Designing a minibinder against the RNA methyltransferase RumB

A loop tyrosine is the landmark of this site on 23S rRNA (uracil-5-)-methyltransferase RumB from Pasteurellaceae. The site also takes in hydrophobic strand residues, an aspartate, and a helix bearing lysine and arginine.

Target sequence: MPITKLWDLFCGVGGFGLHCANGLQKQEQNVELTGIEISPSAILAAKMSAQKLALQNVTFQSLDAANFTLNGHKEKPDLVIVNPPRRGIGRELSEFLNRIRPHFILYSSCNAISMGKDLRYLTHYKPVKIQLFDMFPHTAHYEVLTLLESITK

Starting 92-residue minibinder: LKIEYKVKNEEAKRKIKRIKLTPEEDEDGEEEESLIVQFKSGQVILLTASDEDREAVLIKGNKKYVADEDEEIEEVEEILEEEGIIVKIRFR

This is the structural model for those sequences.
Amino acid sequence: MPITKLWDLFCGVGGFGLHCANGLQKQEQNVELTGIEISPSAILAAKMSAQKLALQNVTFQSLDAANFTLNGHKEKPDLVIVNPPRRGIGRELSEFLNRIRPHFILYSSCNAISMGKDLRYLTHYKPVKIQLFDMFPHTAHYEVLTLLESITK
Amino acid sequence: LKIEYKVKNEEAKRKIKRIKLTPEEDEDGEEEESLIVQFKSGQVILLTASDEDREAVLIKGNKKYVADEDEEIEEVEEILEEEGIIVKIRFR
Repeated sequence: MPITKLWDLFCGVGGFGLHCANGLQKQEQNVELTGIEISPSAILAAKMSAQKLALQNVTFQSLDAANFTLNGHKEKPDLVIVNPPRRGIGRELSEFLNRIRPHFILYSSCNAISMGKDLRYLTHYKPVKIQLFDMFPHTAHYEVLTLLESITK
Repeated sequence: LKIEYKVKNEEAKRKIKRIKLTPEEDEDGEEEESLIVQFKSGQVILLTASDEDREAVLIKGNKKYVADEDEEIEEVEEILEEEGIIVKIRFR
């Protein structure tokens, strides 16, 4: 399945979204990346990285992801990446994703509890793959990467 | 809220790479806890529970279970026991 429209909704300095976009463009696929992050300094760094990679069709915006959902989006993305802080993405954003229904959601989580809460609202998604990255087994420092696929009805 | 767990037997113990309970034992008054089980096969099972809504979410394979009633919570506990982990979720 081709990925042509990609959102990175807690993009930080753009690492995940830019890596995906760069890899897809090297496979001769046209990809449009929209990166959203609340920190202006992180967005500046993401823009500089995109320039160094000579990536086209990349937009970065300093904005809260929930406020991004208010902009009346007419075209749904193929993949949405979320890498939220410990509080998760929240009910409002989860329900928005459930409505616009991207084919895939890639949820990178440092807090399984908040992810579990968010998954309650993602009623149209099923997990496809879960990976745990835990460098210190006796600490709370971990990352769970979960790939979700929309349920075909 | 408290998630209590025990590995069922030696066969289950051999298949499990890691179990992570967050927050760890001996913390009082928890509103929320998670249990992550990683198998040597690479499979990951995730259980979360919330006292606020008296709800549990279980992720296993390609299925997601959302349990907010006693029978559903018992079903979640049974699913984990079939995978080799005896679990009890105690809401308060």

Every structure and outcome here is computed, and none comes from a measurement. Each variant is built on and compared with the baseline, the best design so far. R86 and residues numbered above 100 belong to the target; all others named belong to the binder.

1. Q: On binder strand 2, K20 pairs with target D134, touches Y142 and hydrogen-bonds to the T139 backbone. On strand 3, E30 has no lasting contact and S34 grazes A112, I113 and Y142. What do K20V, E30Y and S34A do? A: Predicted affinity holds about level, and the baseline stays. Neither V20 nor Y30 engages the target, and A34 only brushes it, so the lysine's bonds appear dispensable.

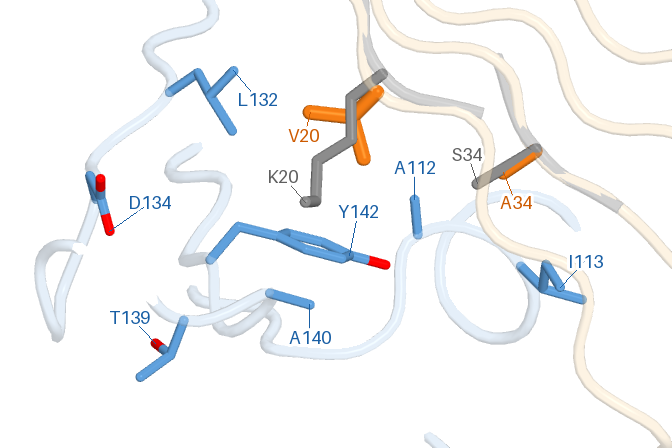
K20V and S34A near target I113, D134 and Y142, with old side chains gray, new ones orange and target residues blue. Only one of the repeated predictions is pictured each time, with dashes for its possible hydrogen bonds; some don't hold up in repeat predictions, and the text doesn't count them.

2. Q: Q38, on strand 3, rests against target L132. What if Q38K comes with K20I, again replacing the partner of D134? A: Predicted affinity increases, and this variant becomes the baseline. I20 lies against L132 and Y142, while K38 keeps the L132 contact and adds a hydrogen bond to its backbone. Isoleucine plausibly suits this hydrophobic patch, though either change could supply the gain.

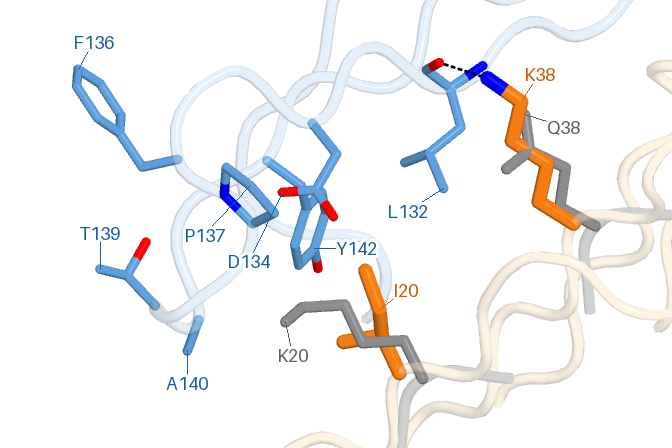
K20I and Q38K with target L132, D134 and Y142.

3. Q: T22, on strand 2, and S34 both skim I113 and Y142, while loop residue D51 has no stable partner. How do T22Q, S34A and D51E fare? A: The variant roughly ties in silico and is set aside. Q22 hydrogen-bonds to N111 and Y142, and A34 settles against I113. The new bonds may only repay the cost of taking polar groups out of water.

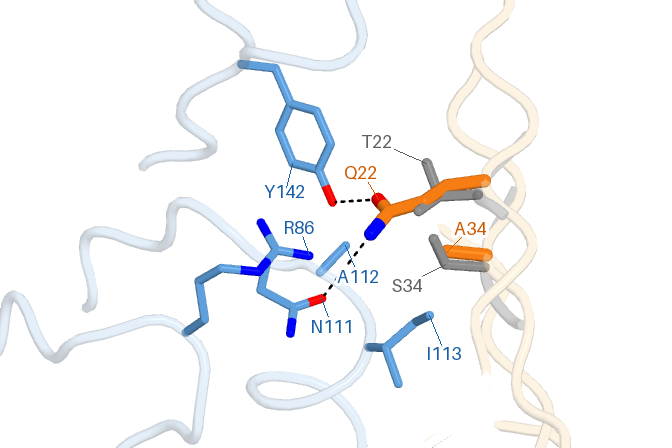
T22Q and S34A with target N111, I113 and Y142.

4. Q: I20 covers L132 and Y142, E33 on strand 3 grazes I113, and V57 on strand 5 leans on R120. What follows from I20V, E33D and V57N? A: Predicted affinity decreases sharply. V20 and N57 hardly reach those partners, and D33 remains marginal. Looser packing at positions 20 and 57 is a likely cause, but their shares cannot be separated.

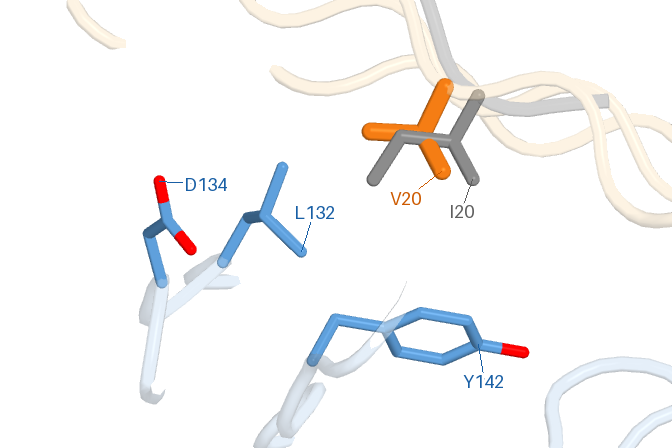
I20V with target L132, D134 and Y142.

5. Q: R18, on strand 2, bonds to D134 and the T139 backbone. E32, on strand 3, touches I113 and pairs with K117, while T22 makes only glancing contact. What about R18N, T22L and E32W? A: The variant underperforms badly in silico. It cannot be placed reliably on the target, so its contacts are unknown. Removing charged partners for both D134 and K117 may be responsible, as may the added bulk.

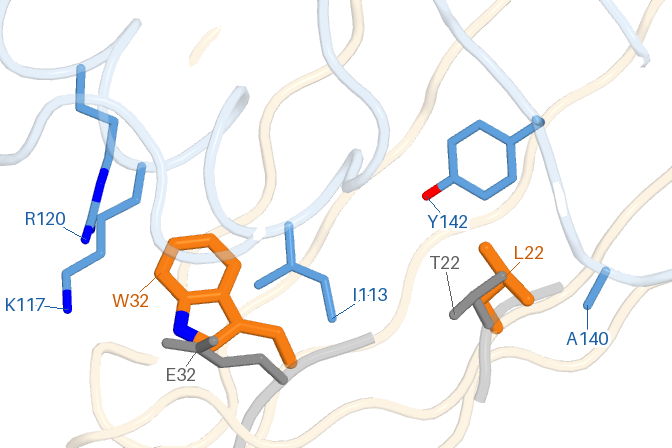
E32W and T22L with target I113, K117 and Y142.

6. Q: S50, on strand 4, just reaches R120, much as T22 just reaches I113 and Y142. What do T22Q and S50D do together? A: This variant is predicted to bind more weakly. Q22 hydrogen-bonds to Y142 and D50 forms a salt bridge with R120, but binder I36, V44 and L46 lose contacts along target I130 to L132. The polar gains may come at the expense of that packing.

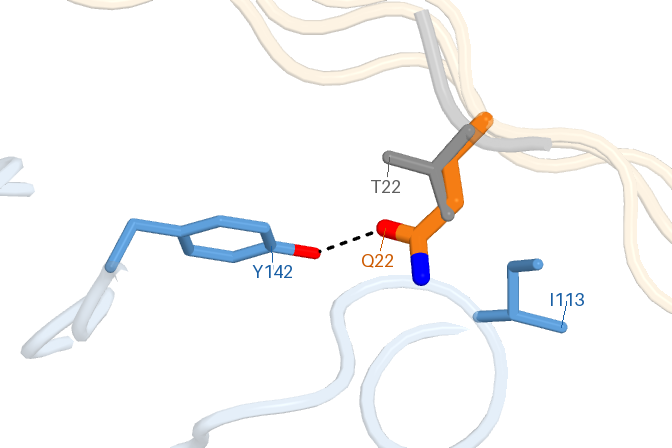
T22Q with target I113 and Y142.

7. Q: I36, on strand 3, nestles among A112, L132 and Y142. What happens when I36V accompanies T22Q at the edge of the site? A: Predicted affinity decreases steeply. V36 keeps only L132, and Q22 makes just faint contacts. Since T22Q is tolerated in variant 3, suspicion falls on the shorter side chain at position 36.

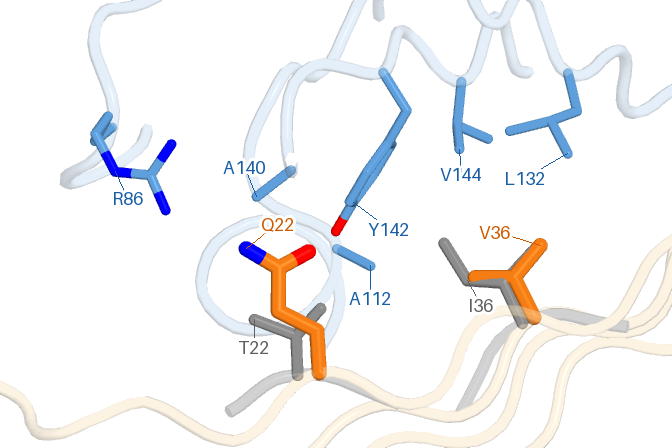
I36V and T22Q with target A112, L132 and Y142.

8. Q: K64, on strand 6, hydrogen-bonds to the backbone of L119, L122 and Y125. R18 pairs with D134, and E33 brushes I113. How do R18I, E33A and K64Q compare? A: They underperform the baseline in silico. I18 cannot form the salt bridge, and Q64 retains only a contact with P127. Both losses could matter, since lysine's ammonium group is well suited to clustered backbone carbonyls, as arginine is to aspartate.

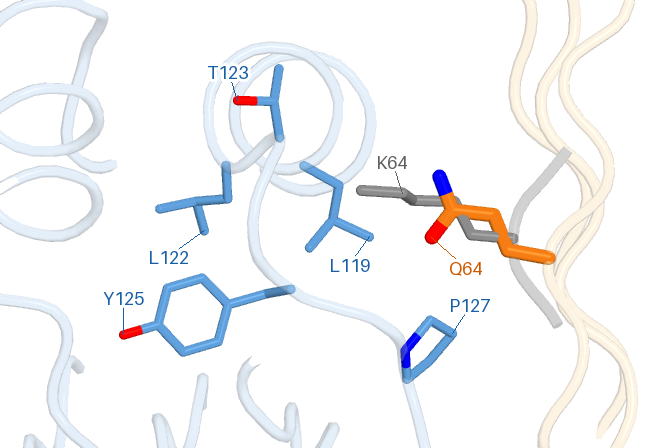
K64Q with target L119, L122, Y125 and P127.

9. Q: A12, in helix 1, has no regular target contact, while E33 and S50 lightly touch I113 and R120, respectively. What comes of A12E, E33Y and S50D? A: The variant is predicted to bind more tightly, and all three changes enter the baseline. D50 lies against K117 and binder V66 meets R120, while E12 stays out of contact and Y33 still only grazes I113. Acid near the basic helix may help, but S50D also appears in variant 6, so the cause is uncertain.

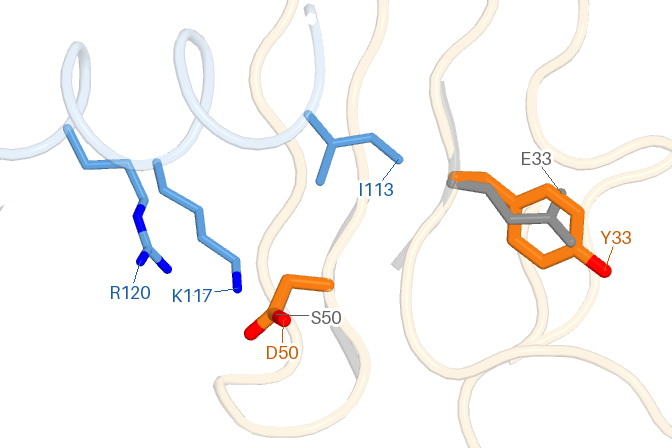
S50D and E33Y with target I113, K117 and R120.

10. Q: I36 sits against L132 and Y142, and V66 on strand 6 against R120. What is the effect of I36M and V66T? A: Predicted affinity decreases. M36 keeps both partners and adds V144, but T66 draws back from R120 and E32 loses its packing against K117. Flexible methionine may fit less well than isoleucine, or polar threonine may cover the arginine's stem poorly.

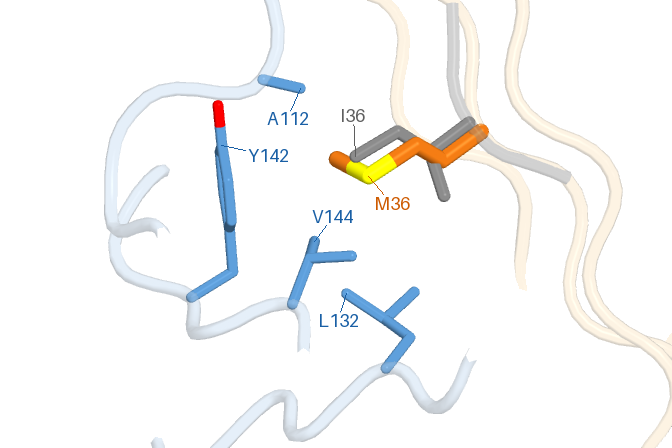
I36M with target L132, Y142 and V144.

11. Q: L21, on strand 2, makes no sustained contact with the target. What does L21F do alone? A: It outperforms the baseline in silico and is carried forward. F21 does not engage the target either, but binder E24 now pairs with R86 and touches I113, and D53 leans on R120, while E32 packs less against K117. The effect seems indirect, perhaps a small adjustment of the sheet.

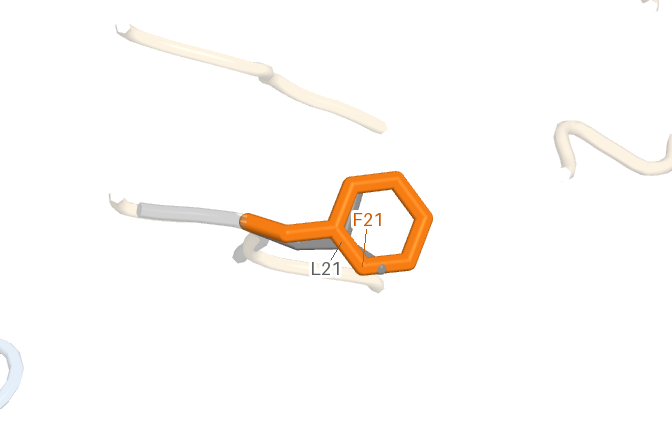
L21F, with no target residue near enough to draw.

12. Q: T48, on strand 4, fits against A112, I113 and G116 of the target helix, and Y33 skims I113. What do Y33E and T48D bring? A: The variant is predicted to bind far more weakly. E33 stays peripheral. D48 gains a salt bridge with R120 but gives up A112 and I113, and E24 parts from R86. A carboxylate is probably costly against this close, nonpolar surface.

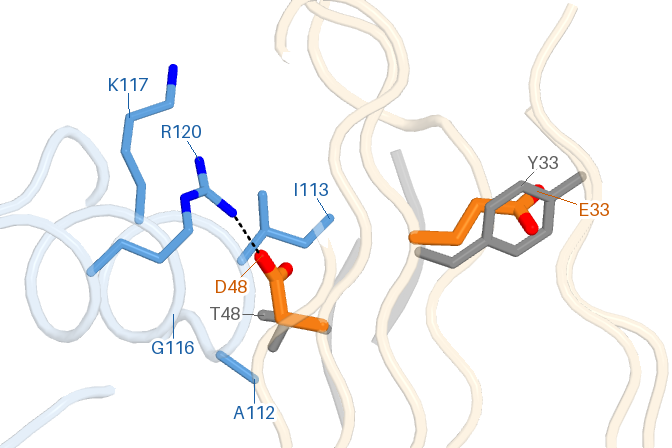
T48D and Y33E with target A112, I113, G116 and R120.

13. Q: With R18 paired to D134, and I36 among A112, L132 and Y142, how do R18E and I36K fare? A: Predicted affinity decreases greatly, and no dependable model of the complex emerges. Chemistry suggests two reasons: glutamate would repel D134, and lysine would bring charge into a hydrophobic patch.

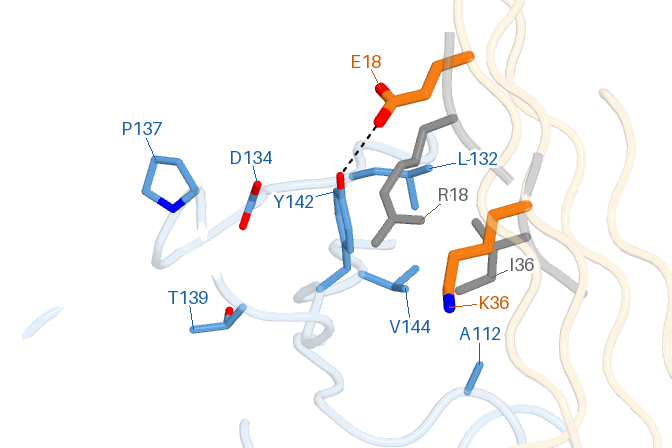
I36K and R18E with target A112, L132, D134 and Y142.

14. Q: I59, on strand 5, contacts L119 and P127. Where does I59Q lead? A: The variant underperforms in silico. Q59 keeps L119 but loses P127, and the contacts of T48 with G116 and V66 with R120 also lapse. This single change suggests that the patch prefers a nonpolar partner.

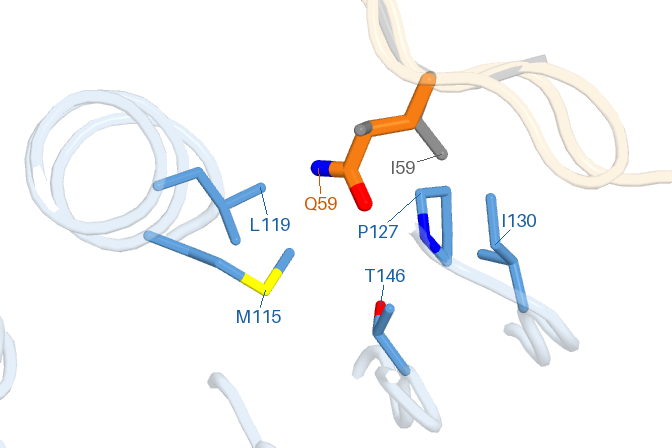
I59Q with target L119, P127 and I130.

15. Q: E75, in helix 2, has no steady partner on the target. What does the charge reversal E75R do? A: Predicted affinity is essentially unchanged, and the baseline stands. R75 also finds no partner, which probably explains the indifference.

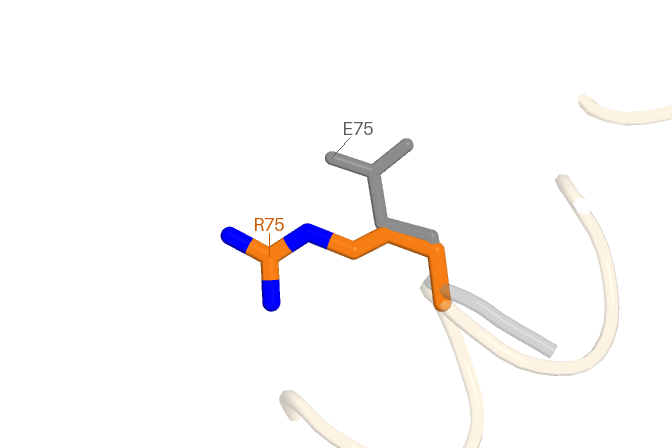
E75R, with no target residue within drawing range.

16. Q: I3, on strand 1, lies outside the interface. How does I3L compare? A: It performs about equally in silico and is not kept. L3 stays clear of the target too, and presumably fills a similar space in the binder.

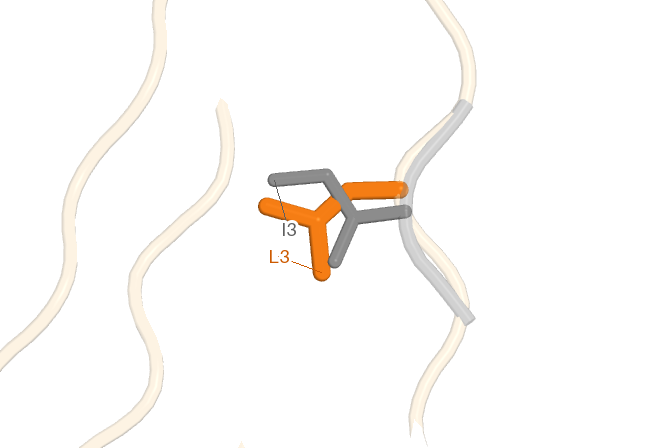
I3L, with no target residue close enough to show.

17. Q: S34 now rests on I113, while E78 in helix 2 is out of contact. What results from S34A and E78K? A: Predicted affinity scarcely moves, so the baseline remains. A34 preserves the I113 contact and K78 makes none. Together with variants 1 and 3, this suggests that the serine hydroxyl is unnecessary.

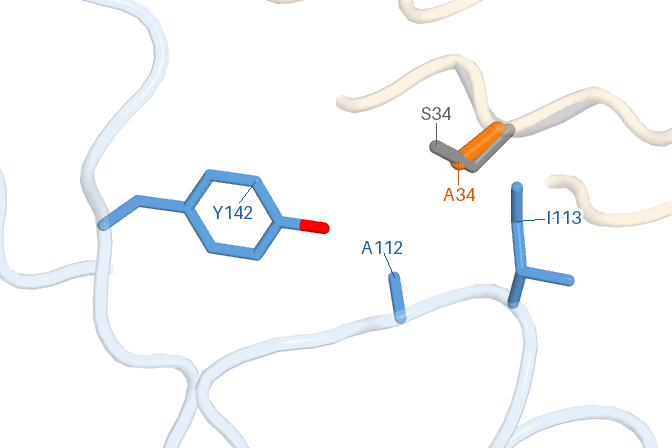
S34A with target A112, I113 and Y142.

18. Q: E32 touches I113 and forms a salt bridge with K117. What happens with E32I? A: Much weaker binding is predicted. I32 still meets I113 but cannot pair with K117, while T48 loses I113 and V66 loses R120. The glutamate likely helps hold the sheet against the target helix, which also fits variant 5.

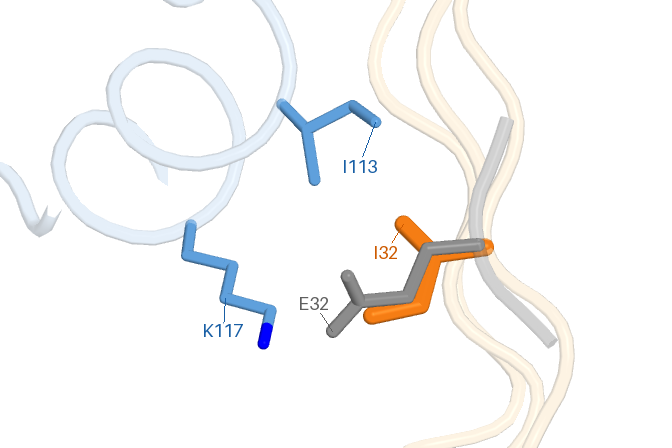
E32I with target I113 and K117.

The best design is variant 11, which carries A12E, K20I, L21F, E33Y, Q38K and S50D. It far outperforms the starting design in silico, and its interface is modelled with confidence.

Final sequence: LKIEYKVKNEEEKRKIKRIIFTPEEDEDGEEEYSLIVKFKSGQVILLTADDEDREAVLIKGNKKYVADEDEEIEEVEEILEEEGIIVKIRFR

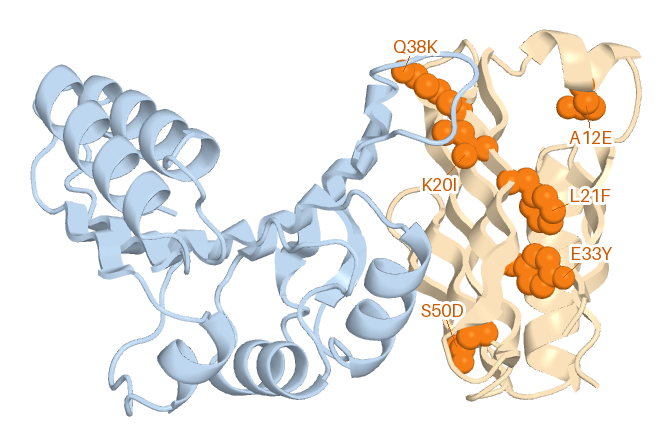
The whole final complex, with the target pale blue, the binder pale orange and side chains that differ from the start as orange spheres.

The predictions favor a sheet with a nonpolar centre: isoleucines at binder positions 20 and 36 against target L132 and Y142, V44 and L46 over I130, and I59 against L119 and P127. Small, uncharged residues suit the surface around I113, with threonine at 48 and serine or alanine at 34.

Around that centre, they favor complementary charges. The clearest case is binder E32 with target K117. The model also pairs R18 with D134, E24 with R86, and D50, D53 and E55 with R120, while K64 bonds to the target backbone. They disfavor shortening the central hydrophobic residues, making them polar, charging position 48, or removing the charges at 18 and 32. An extra polar bond is seldom predicted to make up for lost packing.